How does an antibody grip a surface where greasy side chains sit right beside charged ones? On this transposase from Chryseobacterium, the site combines helices bearing leucine, isoleucine, glutamate, arginine and lysine with a loop of exposed backbone. A binder has to cover the nonpolar parts while offering partners to the polar groups it pulls away from water.

The target sequence: MNIKNIHIGNMIRCKVEEHQISIERISRFLNRTDDEIEMMYQAKSIDTDVLLKWCKLLKFDFFRFYTGHLILYAPQARIDNTTGKNGNTMVFRKSIYTQEVKDFILEKIERGTMTASEVVDRYKIPKTTLYKWLKKI

The starting antibody Fv: VH: QVQLQESGPGLVKPSQTLSLTCSFSGFSEPLSKIKLGWIRQPSGKGLEWLAYIYLDGEKFYNPSLKSRLTISKDTSKNQVSLKITSVTAADTAVYFCARVRYATLPYWGQGTLVTVSS VL: DIQMTQSTSSLSASVGDRVTITCRASQRVGLDVAWYQQKPGKAVKLLIYYVDLLYSGVPSRFSGSGSGTDYTLTISSLQQEDFATYFCQQHTYRRTTFGQGTKLEIK

In silico complex, binder last:
């Protein structure tokens, strides 16, 4: 899938088919008619509260397609765990990175258009996460 | 297994063109994603980067030597070549071919000695 | 270009010693530093990449550290096979330069 052209309805339909969930269960969970559900499959956009219900039903994070795209434009600061000064637990964001985003960033490093330090600073990718990607050498 | 083998003339006269070949095999990635480089080492001295080439065609040269260097590829033969024109005694060195990954050099050939002498 | 300076060209040590080899960049190189080992008649080996990542198959007695312009390679307990020449590399911005090397010799 091209990360610039997200068709969310098609992505939801693919996941429904993958999980083989009945239309009856979908309709009851979303409180929507069969026709309304079919219209959602055709839609390129969906209300975020409805998308959250789809995420819960399918146990899949559809918001990752959008947040993966945002890492290139508005990278998030690392989320600190409030476990105290010992800092023995770290929240890693590796599950938010799609393969497409990893490939884009690693290509920047491979081609030498960004340094590893610039990647960490610009995209707010933790050094440990970037190192995990680089250990594939 | 990634394998890199340099070959060269051994002896070259001053002012002539030095030609080197790197034969490669064992890559699991598409060849278009593969980057190879040439590094040399004069006897008892440090390492000097010469050139990099992506097998899709992009090339990079050491700026201090750029006017004398030509890197090329023949992917049908799994070979990369380096030419150095107008050689002098300062070009006497062991020449290495290496695989480049994320700007580091995890795989090196054994090197080939080239001596520039009358 | 960014110069990498290894101020010590030769260093003598005994088996079991802790050895530190230093490298200084003429300007900031951040994370873009690697260390290599060279023995006569053998292919050059990558030891450490991106300052402190140990390359696959390299013994854990090797470690790297540093930031900004100052970098070190440390061998915690020198073994007979560690007598070699060690080079640092910077690889920022599509250009790479190496230090002149530090030869580690048996005392």
């Amino acid at each position: 899938m091209n990360i610039k052209n997200i068709h969310i309805g098609n992505m939801i339909r693919c996941k429904v088919e993958e999980h083989q969930i009945s239309i009856e269960r979908i309709s009851r969970f979303l409180n929507r008619t069969d026709d309304e559900i079919e219209m959602m499959y055709q839609a390129k956009s969906i209300d975020t509260d409805v998308l959250l219900k789809w995420c819960k039903l399918l146990k899949f994070d559809f918001f990752r397609f959008y947040t993966g795209h945002l890492i290139l434009y508005a990278p998030q600061a690392r989320i600190d765990n409030t476990t105290g000064k010992n800092g023995n637990t770290m929240v890693f964001r590796k599950s938010i990175y799609t393969q497409e985003v990893k490939d884009f960033i690693l290509e920047k490093i491979e081609r030498g258009t960004m340094t590893a330090s610039e990647v960490v600073d610009r995209y707010k990718i933790p050094k440990t996460t970037l190192y995990k990607w680089l250990k594939k050498i | 297994q990634v394998q890199l083998q340099e070959s060269g003339p051994g002896l070259v006269k001053p002012s002539q063109t030095l030609s080197l070949t790197c034969s490669f095999s064992g890559f699991s990635e598409p060849l278009s994603k593969i980057k190879l480089g040439w590094i040399r080492q004069p006897s008892g001295k440090g390492l000097e980067w010469l050139a990099y080439i992506y097998l899709d065609g992009e090339k990079f040269y050491n700026p201090s030597l750029k006017s004398r260097l030509t890197i090329s590829k023949d992917t049908s033969k799994n070979q990369v070549s380096l030419k150095i024109t107008s050689v002098t005694a300062a070009d006497t060195a062991v020449y290495f071919c290496a695989r480049v990954r994320y700007a580091t050099l995890p795989y090196w050939g054994q090197g080939t000695l080239v001596t520039v002498s009358s | 270009d960014i110069q990498m300076t290894q101020s010590t060209s030769s260093l003598s040590a005994s088996v079991g010693d802790r050895v530190t080899i230093t490298c200084r960049a003429s300007q900031r190189v951040g994370l873009d530093v690697a260390w290599y080992q060279q023995k006569p008649g053998k292919a050059v080996k990558l030891l450490i990449y991106y300052v402190d990542l140990l390359y696959s198959g390299v013994p854990s007695r090797f470690s790297g550290s540093g930031s900004g312009t100052d970098y070190t390679l440390t061998i915690s307990s020198l073994q007979q096979e560690d007598f070699a020449t060690y080079f640092c590399q910077q690889h920022t911005y599509r250009r790479t330069t190496f230090g002149q090397g530090t030869k580690l010799e048996i005392k």

Heavy and light chain residues carry the prefixes H: and L:, and target residues have none. Numbering is sequential along each chain and follows no antibody scheme. However plausible they look, the structures and binding effects here are computed, not measured. Each variant is built on the best design so far, the incumbent, and compared with it.

What does L:Y49→V do to recognition of the target? Predicted recognition looks essentially the same. This framework tyrosine rests against I137, the target's last residue, which the smaller valine only grazes. L:L31 meanwhile picks up packing against S117. Either the lost contact matters little or the new one offsets it, and the incumbent stays.

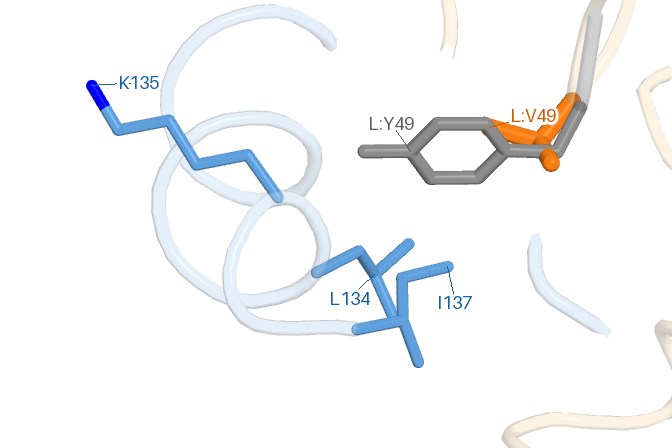
L:Y49→V near L134, K135 and I137, with the old side chain in gray, the new one in orange and target residues in blue. Each close-up shows one of several predicted models, with close polar atoms joined by dashes; a bond that most other predictions lack is treated as absent in the text.

Is H:D56→L deleterious to binding? Yes, it is predicted to be. The aspartate, in CDR-H2, forms a salt bridge with R111, which uncharged leucine cannot do. The variant has no reliable bound structure, so the missing charge is an inferred cause. Aspartate is kept.

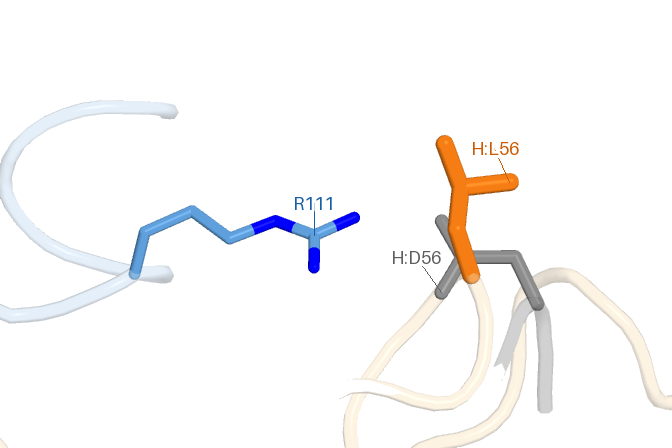
H:D56→L beside R111, with the variant laid onto the earlier design's pose.

Is the interaction likely to be reinforced by H:Y102→S? No, it is predicted to be undermined. This CDR-H3 tyrosine lies against L106, I109, E110, L134 and I137, and its backbone hydrogen bonds to E110. The serine variant cannot be placed with confidence, but so small a side chain would probably leave this largely nonpolar patch uncovered.

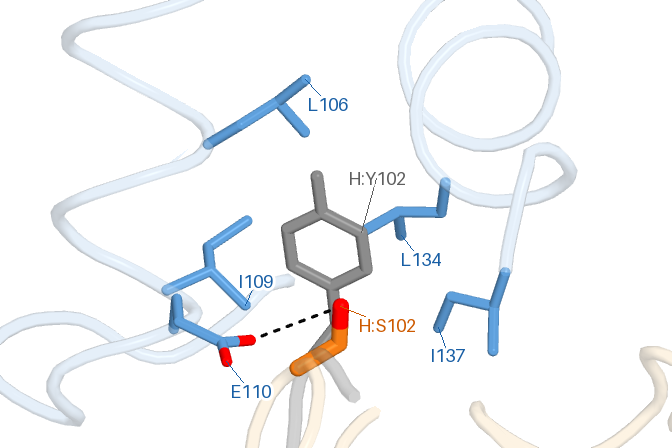
H:Y102→S among L106, I109, E110, L134 and I137.

Relative to the incumbent, is the H:Y102→R variant a tighter or a looser binder? Looser, by prediction. Arginine has far more reach than serine, but it brings a charge to the leucines and isoleucines that the ring covers. Size alone seems insufficient, though the arginine's own contacts remain uncertain.

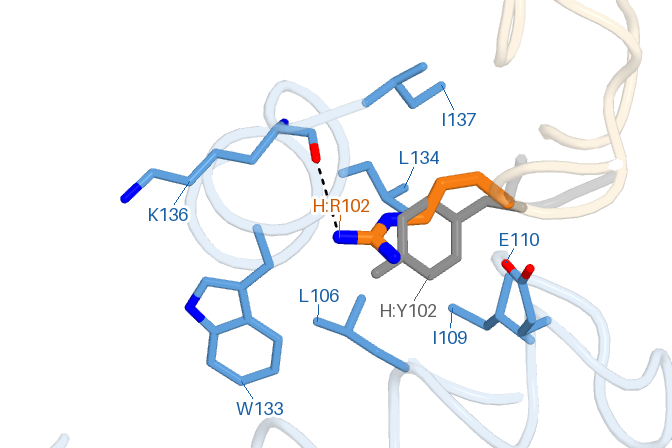
H:Y102→R with L106, I109, E110, W133, L134, K136 and I137.

True or false: H:Y54→N/L:D52→W would boost affinity. False; predicted affinity goes down. In the incumbent, H:Y54 of CDR-H2 leans on E110 and R111 and hydrogen bonds to their backbone, while L:D52 of CDR-L2 hydrogen bonds to Y131. Asparagine may give up packing, and tryptophan may crowd its neighbors. With both changed at once and no dependable structure, neither can be singled out, and both are dropped.

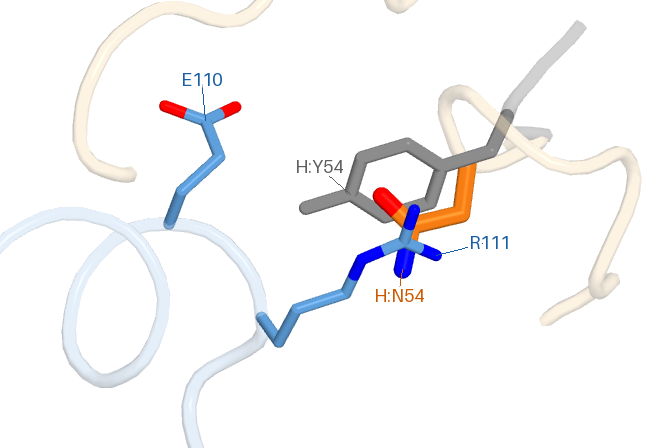
H:Y54→N beside E110 and R111, with the variant laid onto the earlier design's pose.

True or false: relative to the incumbent, H:S32→W would favor binding. False; computed binding is about level. Serine in CDR-H1 just brushes R111, whereas tryptophan reaches E107 and adds a backbone hydrogen bond to R111. Those extra contacts bring no evident benefit, so serine stays.

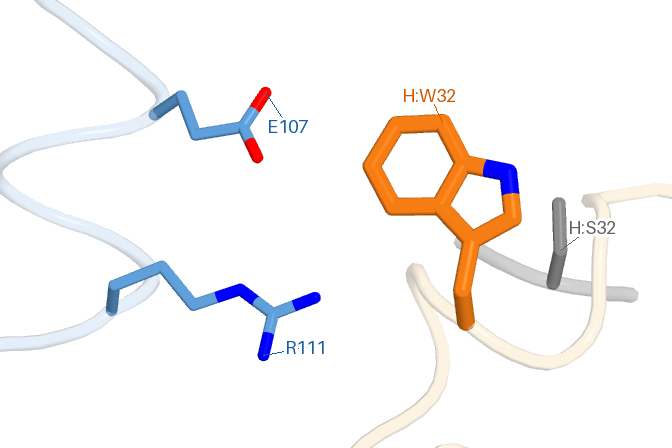
H:S32→W near E107 and R111.

How does H:Y102→K affect recognition? Recognition is predicted to suffer. Lysine swaps the broad ring for a flexible, charged chain, and no trustworthy pose emerges. Taken with serine and arginine, this suggests that the patch around L106, I109 and L134 prefers a large, uncharged surface. The tyrosine is retained.

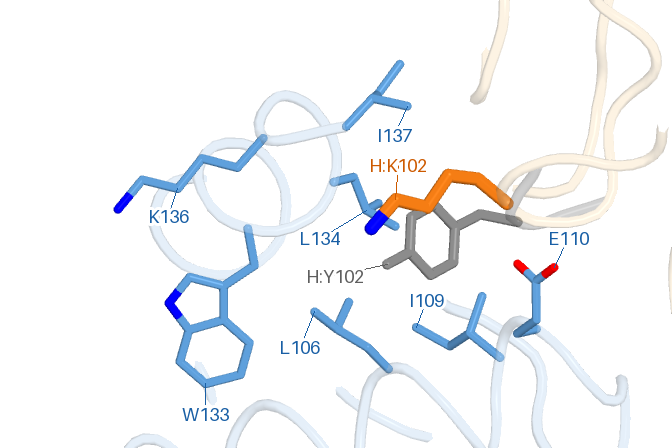
H:Y102→K with L106, I109, E110, W133, L134, K136 and I137.

Is H:D56→W deleterious to binding? Yes, the prediction is unfavorable. Like leucine, tryptophan cannot replace the salt bridge to R111, and its bulk apparently offers no substitute. Where it would sit is unresolved. The starting design is still the incumbent.

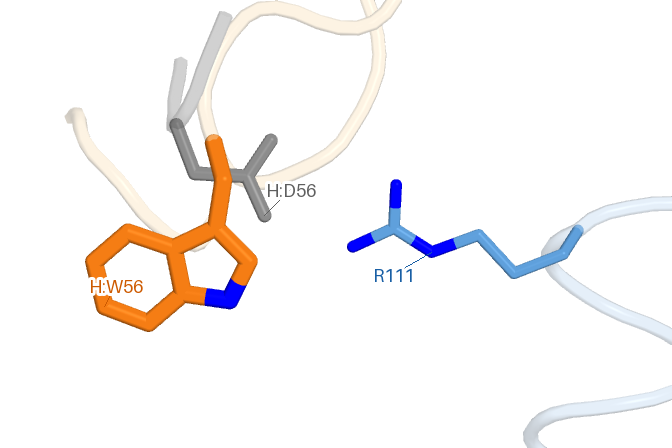
H:D56→W beside R111, with the variant laid onto the earlier design's pose.

Is L:D32→E likely to reinforce the interaction? Yes, reinforcement is predicted. In CDR-L1, glutamate keeps the aspartate's hydrogen bond to the A116 backbone and also settles against T115, although L:L31 loses its backbone hydrogen bond to S117. The extra methylene plausibly adds packing while preserving the acceptor. This variant becomes the incumbent.

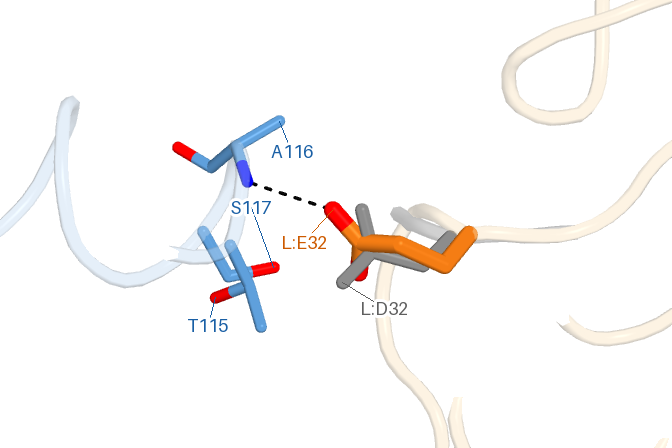
L:D32→E next to T115, A116 and S117.

Is the H:Y54→F variant a tighter or a looser binder than this incumbent? Tighter, as modelled. Removing the hydroxyl ends the hydrogen bonds to the backbone of E110 and R111, but the ring still lies against both residues. The contacts alone do not explain the gain; perhaps those bonds fail to repay the cost of stripping water from the hydroxyl. The change is carried forward.

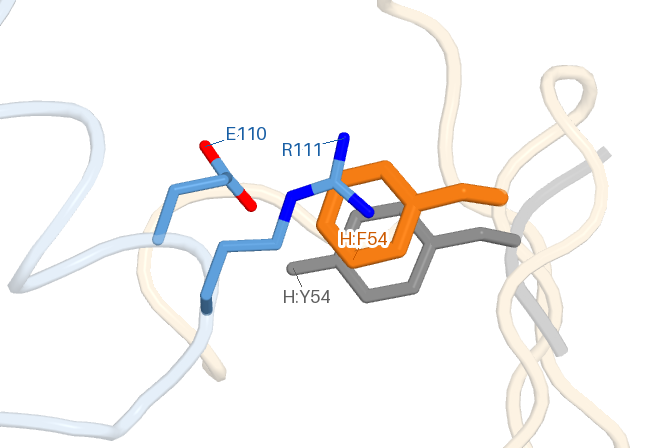
H:Y54→F beside E110 and R111.

True or false: L:D52→E would boost affinity. True, predicted affinity goes up. Where aspartate hydrogen bonds to Y131, glutamate packs against that tyrosine and forms a salt bridge with K127. The longer side chain probably brings the same charge within reach of the lysine. It joins the incumbent.

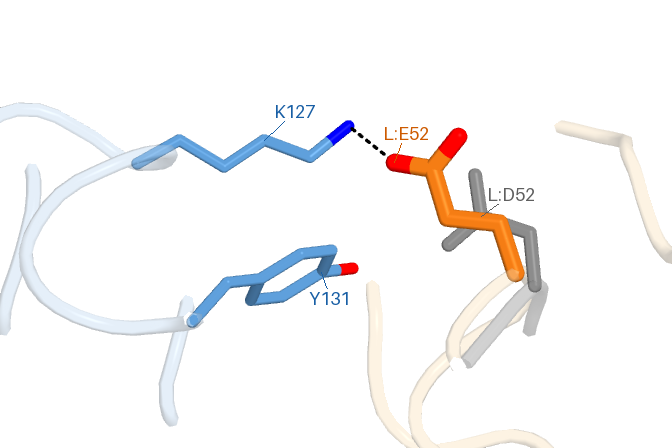
L:D52→E with K127 and Y131.

True or false: relative to the incumbent, H:D56→E would favor binding. False; it is expected to disfavor binding. The salt bridge to R111 survives, but the surrounding interface shifts. H:K35 gains a salt bridge to E110, and L:L31 and L:R94 gain hydrogen bonds, while H:F54 loses its packing against E110 and L:Y55 comes off I137. Together with leucine and tryptophan, this suggests that the position needs both negative charge and short reach. Aspartate stays.

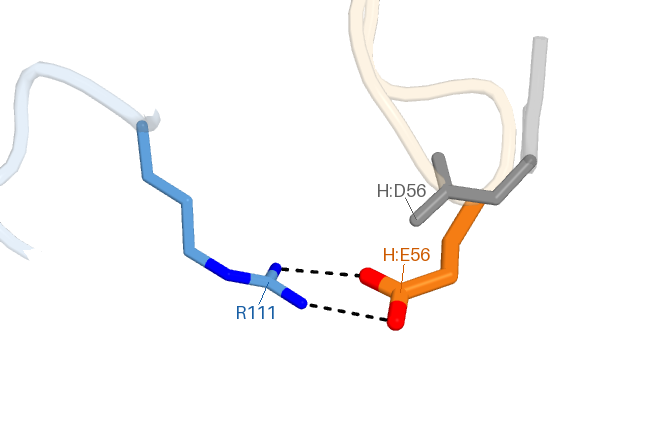
H:D56→E beside R111, with the old binder laid onto the new pose.

What is the effect of L:L31→I on recognition? It looks essentially unchanged in the prediction. This CDR-L1 leucine touches A116 and K127. Isoleucine keeps A116, lets go of K127 and makes a backbone hydrogen bond to S117. Nearby, L:E32 gains contacts with A116 and S117, and L:E52 hydrogen bonds to Y131. The exchanges appear to cancel, and leucine remains.

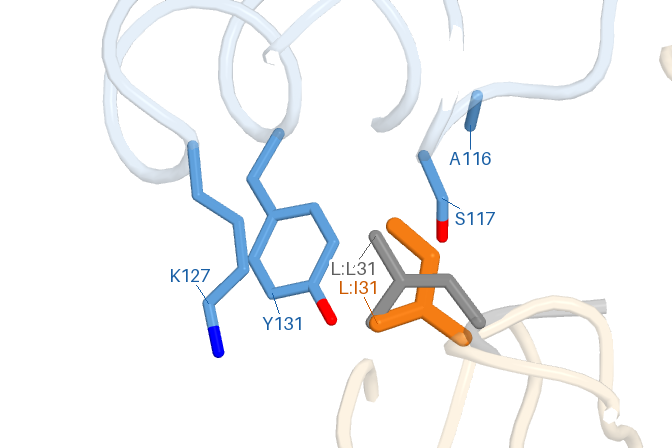
L:L31→I near A116, S117, K127 and Y131.

Is H:K33→R deleterious to binding? No, it is predicted to be neutral. Neither side chain at this CDR-H1 position holds a lasting contact with the target, and the charge is conserved, so there is presumably little to gain or lose. The incumbent stands.

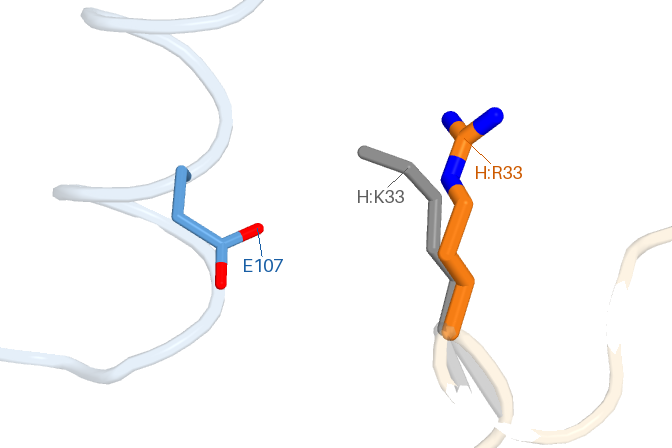
H:K33→R shown with E107.

Is the interaction likely to be reinforced by H:T104→V/L:R94→N? Yes, that is the prediction. In CDR-H3, threonine and valine alike only skim I137. In CDR-L3, arginine hydrogen bonds to the R111 backbone and rests on G112, whereas asparagine hydrogen bonds to the backbone of both E110 and R111. A compact amide may suit this helix end, but neither change is tested alone, so the credit belongs to the pair. Both are kept.

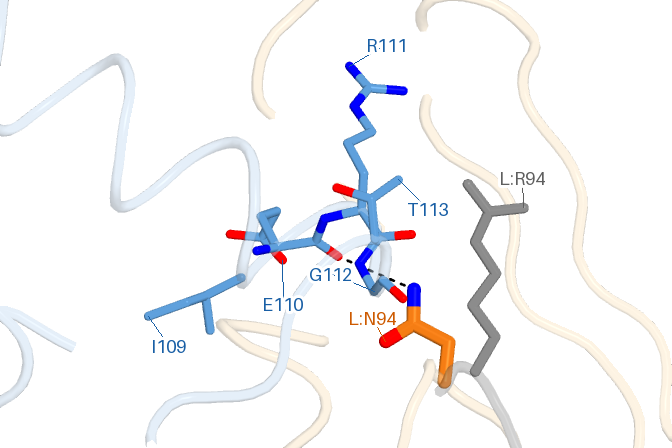
L:R94→N with I109, E110, R111, G112 and T113.

The best design overall carries H:Y54→F/H:T104→V/L:D32→E/L:D52→E/L:R94→N. Its predicted binding is far better than that of the starting design, with moderate confidence in the modelled interface.

Its sequence: VH: QVQLQESGPGLVKPSQTLSLTCSFSGFSEPLSKIKLGWIRQPSGKGLEWLAYIFLDGEKFYNPSLKSRLTISKDTSKNQVSLKITSVTAADTAVYFCARVRYAVLPYWGQGTLVTVSS VL: DIQMTQSTSSLSASVGDRVTITCRASQRVGLEVAWYQQKPGKAVKLLIYYVELLYSGVPSRFSGSGSGTDYTLTISSLQQEDFATYFCQQHTYNRTTFGQGTKLEIK

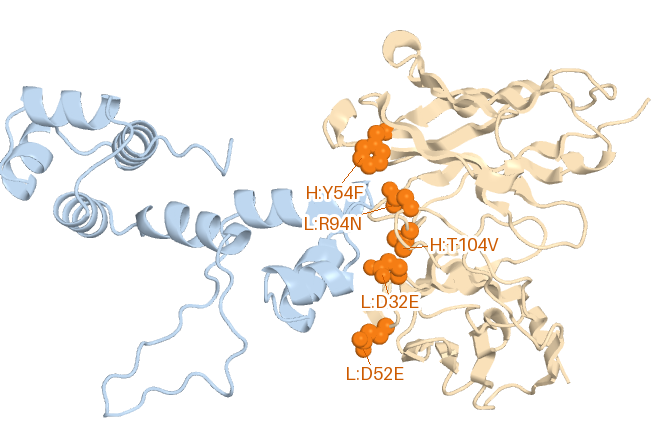
The whole final complex, with the target in pale blue, the binder in pale orange and side chains that differ from the start as orange spheres.

So what does this target want from a binder? On the heavy chain, the predictions favor a large, uncharged ring at H:Y102 to cover L106, I109 and L134, and a short acid at H:D56 to pair with R111, which H:E58 also engages. Against E110 and R111, they prefer the plain ring of H:F54 to tyrosine.

On the light chain, they favor longer acids: L:E32 against T115 and the A116 backbone, and L:E52 against K127 and Y131. The amide of L:N94 is favored in combination with H:V104. L:Y50, L:L53 and L:Y93 add packing, and H:R101 forms a salt bridge with E110, though no variant tests these residues.

The predictions argue against small or positively charged replacements for H:Y102, and against nonpolar or longer ones for H:D56. They also caution against judging a change by the contacts it adds, or assuming that a longer acid will suit one position because it suits another.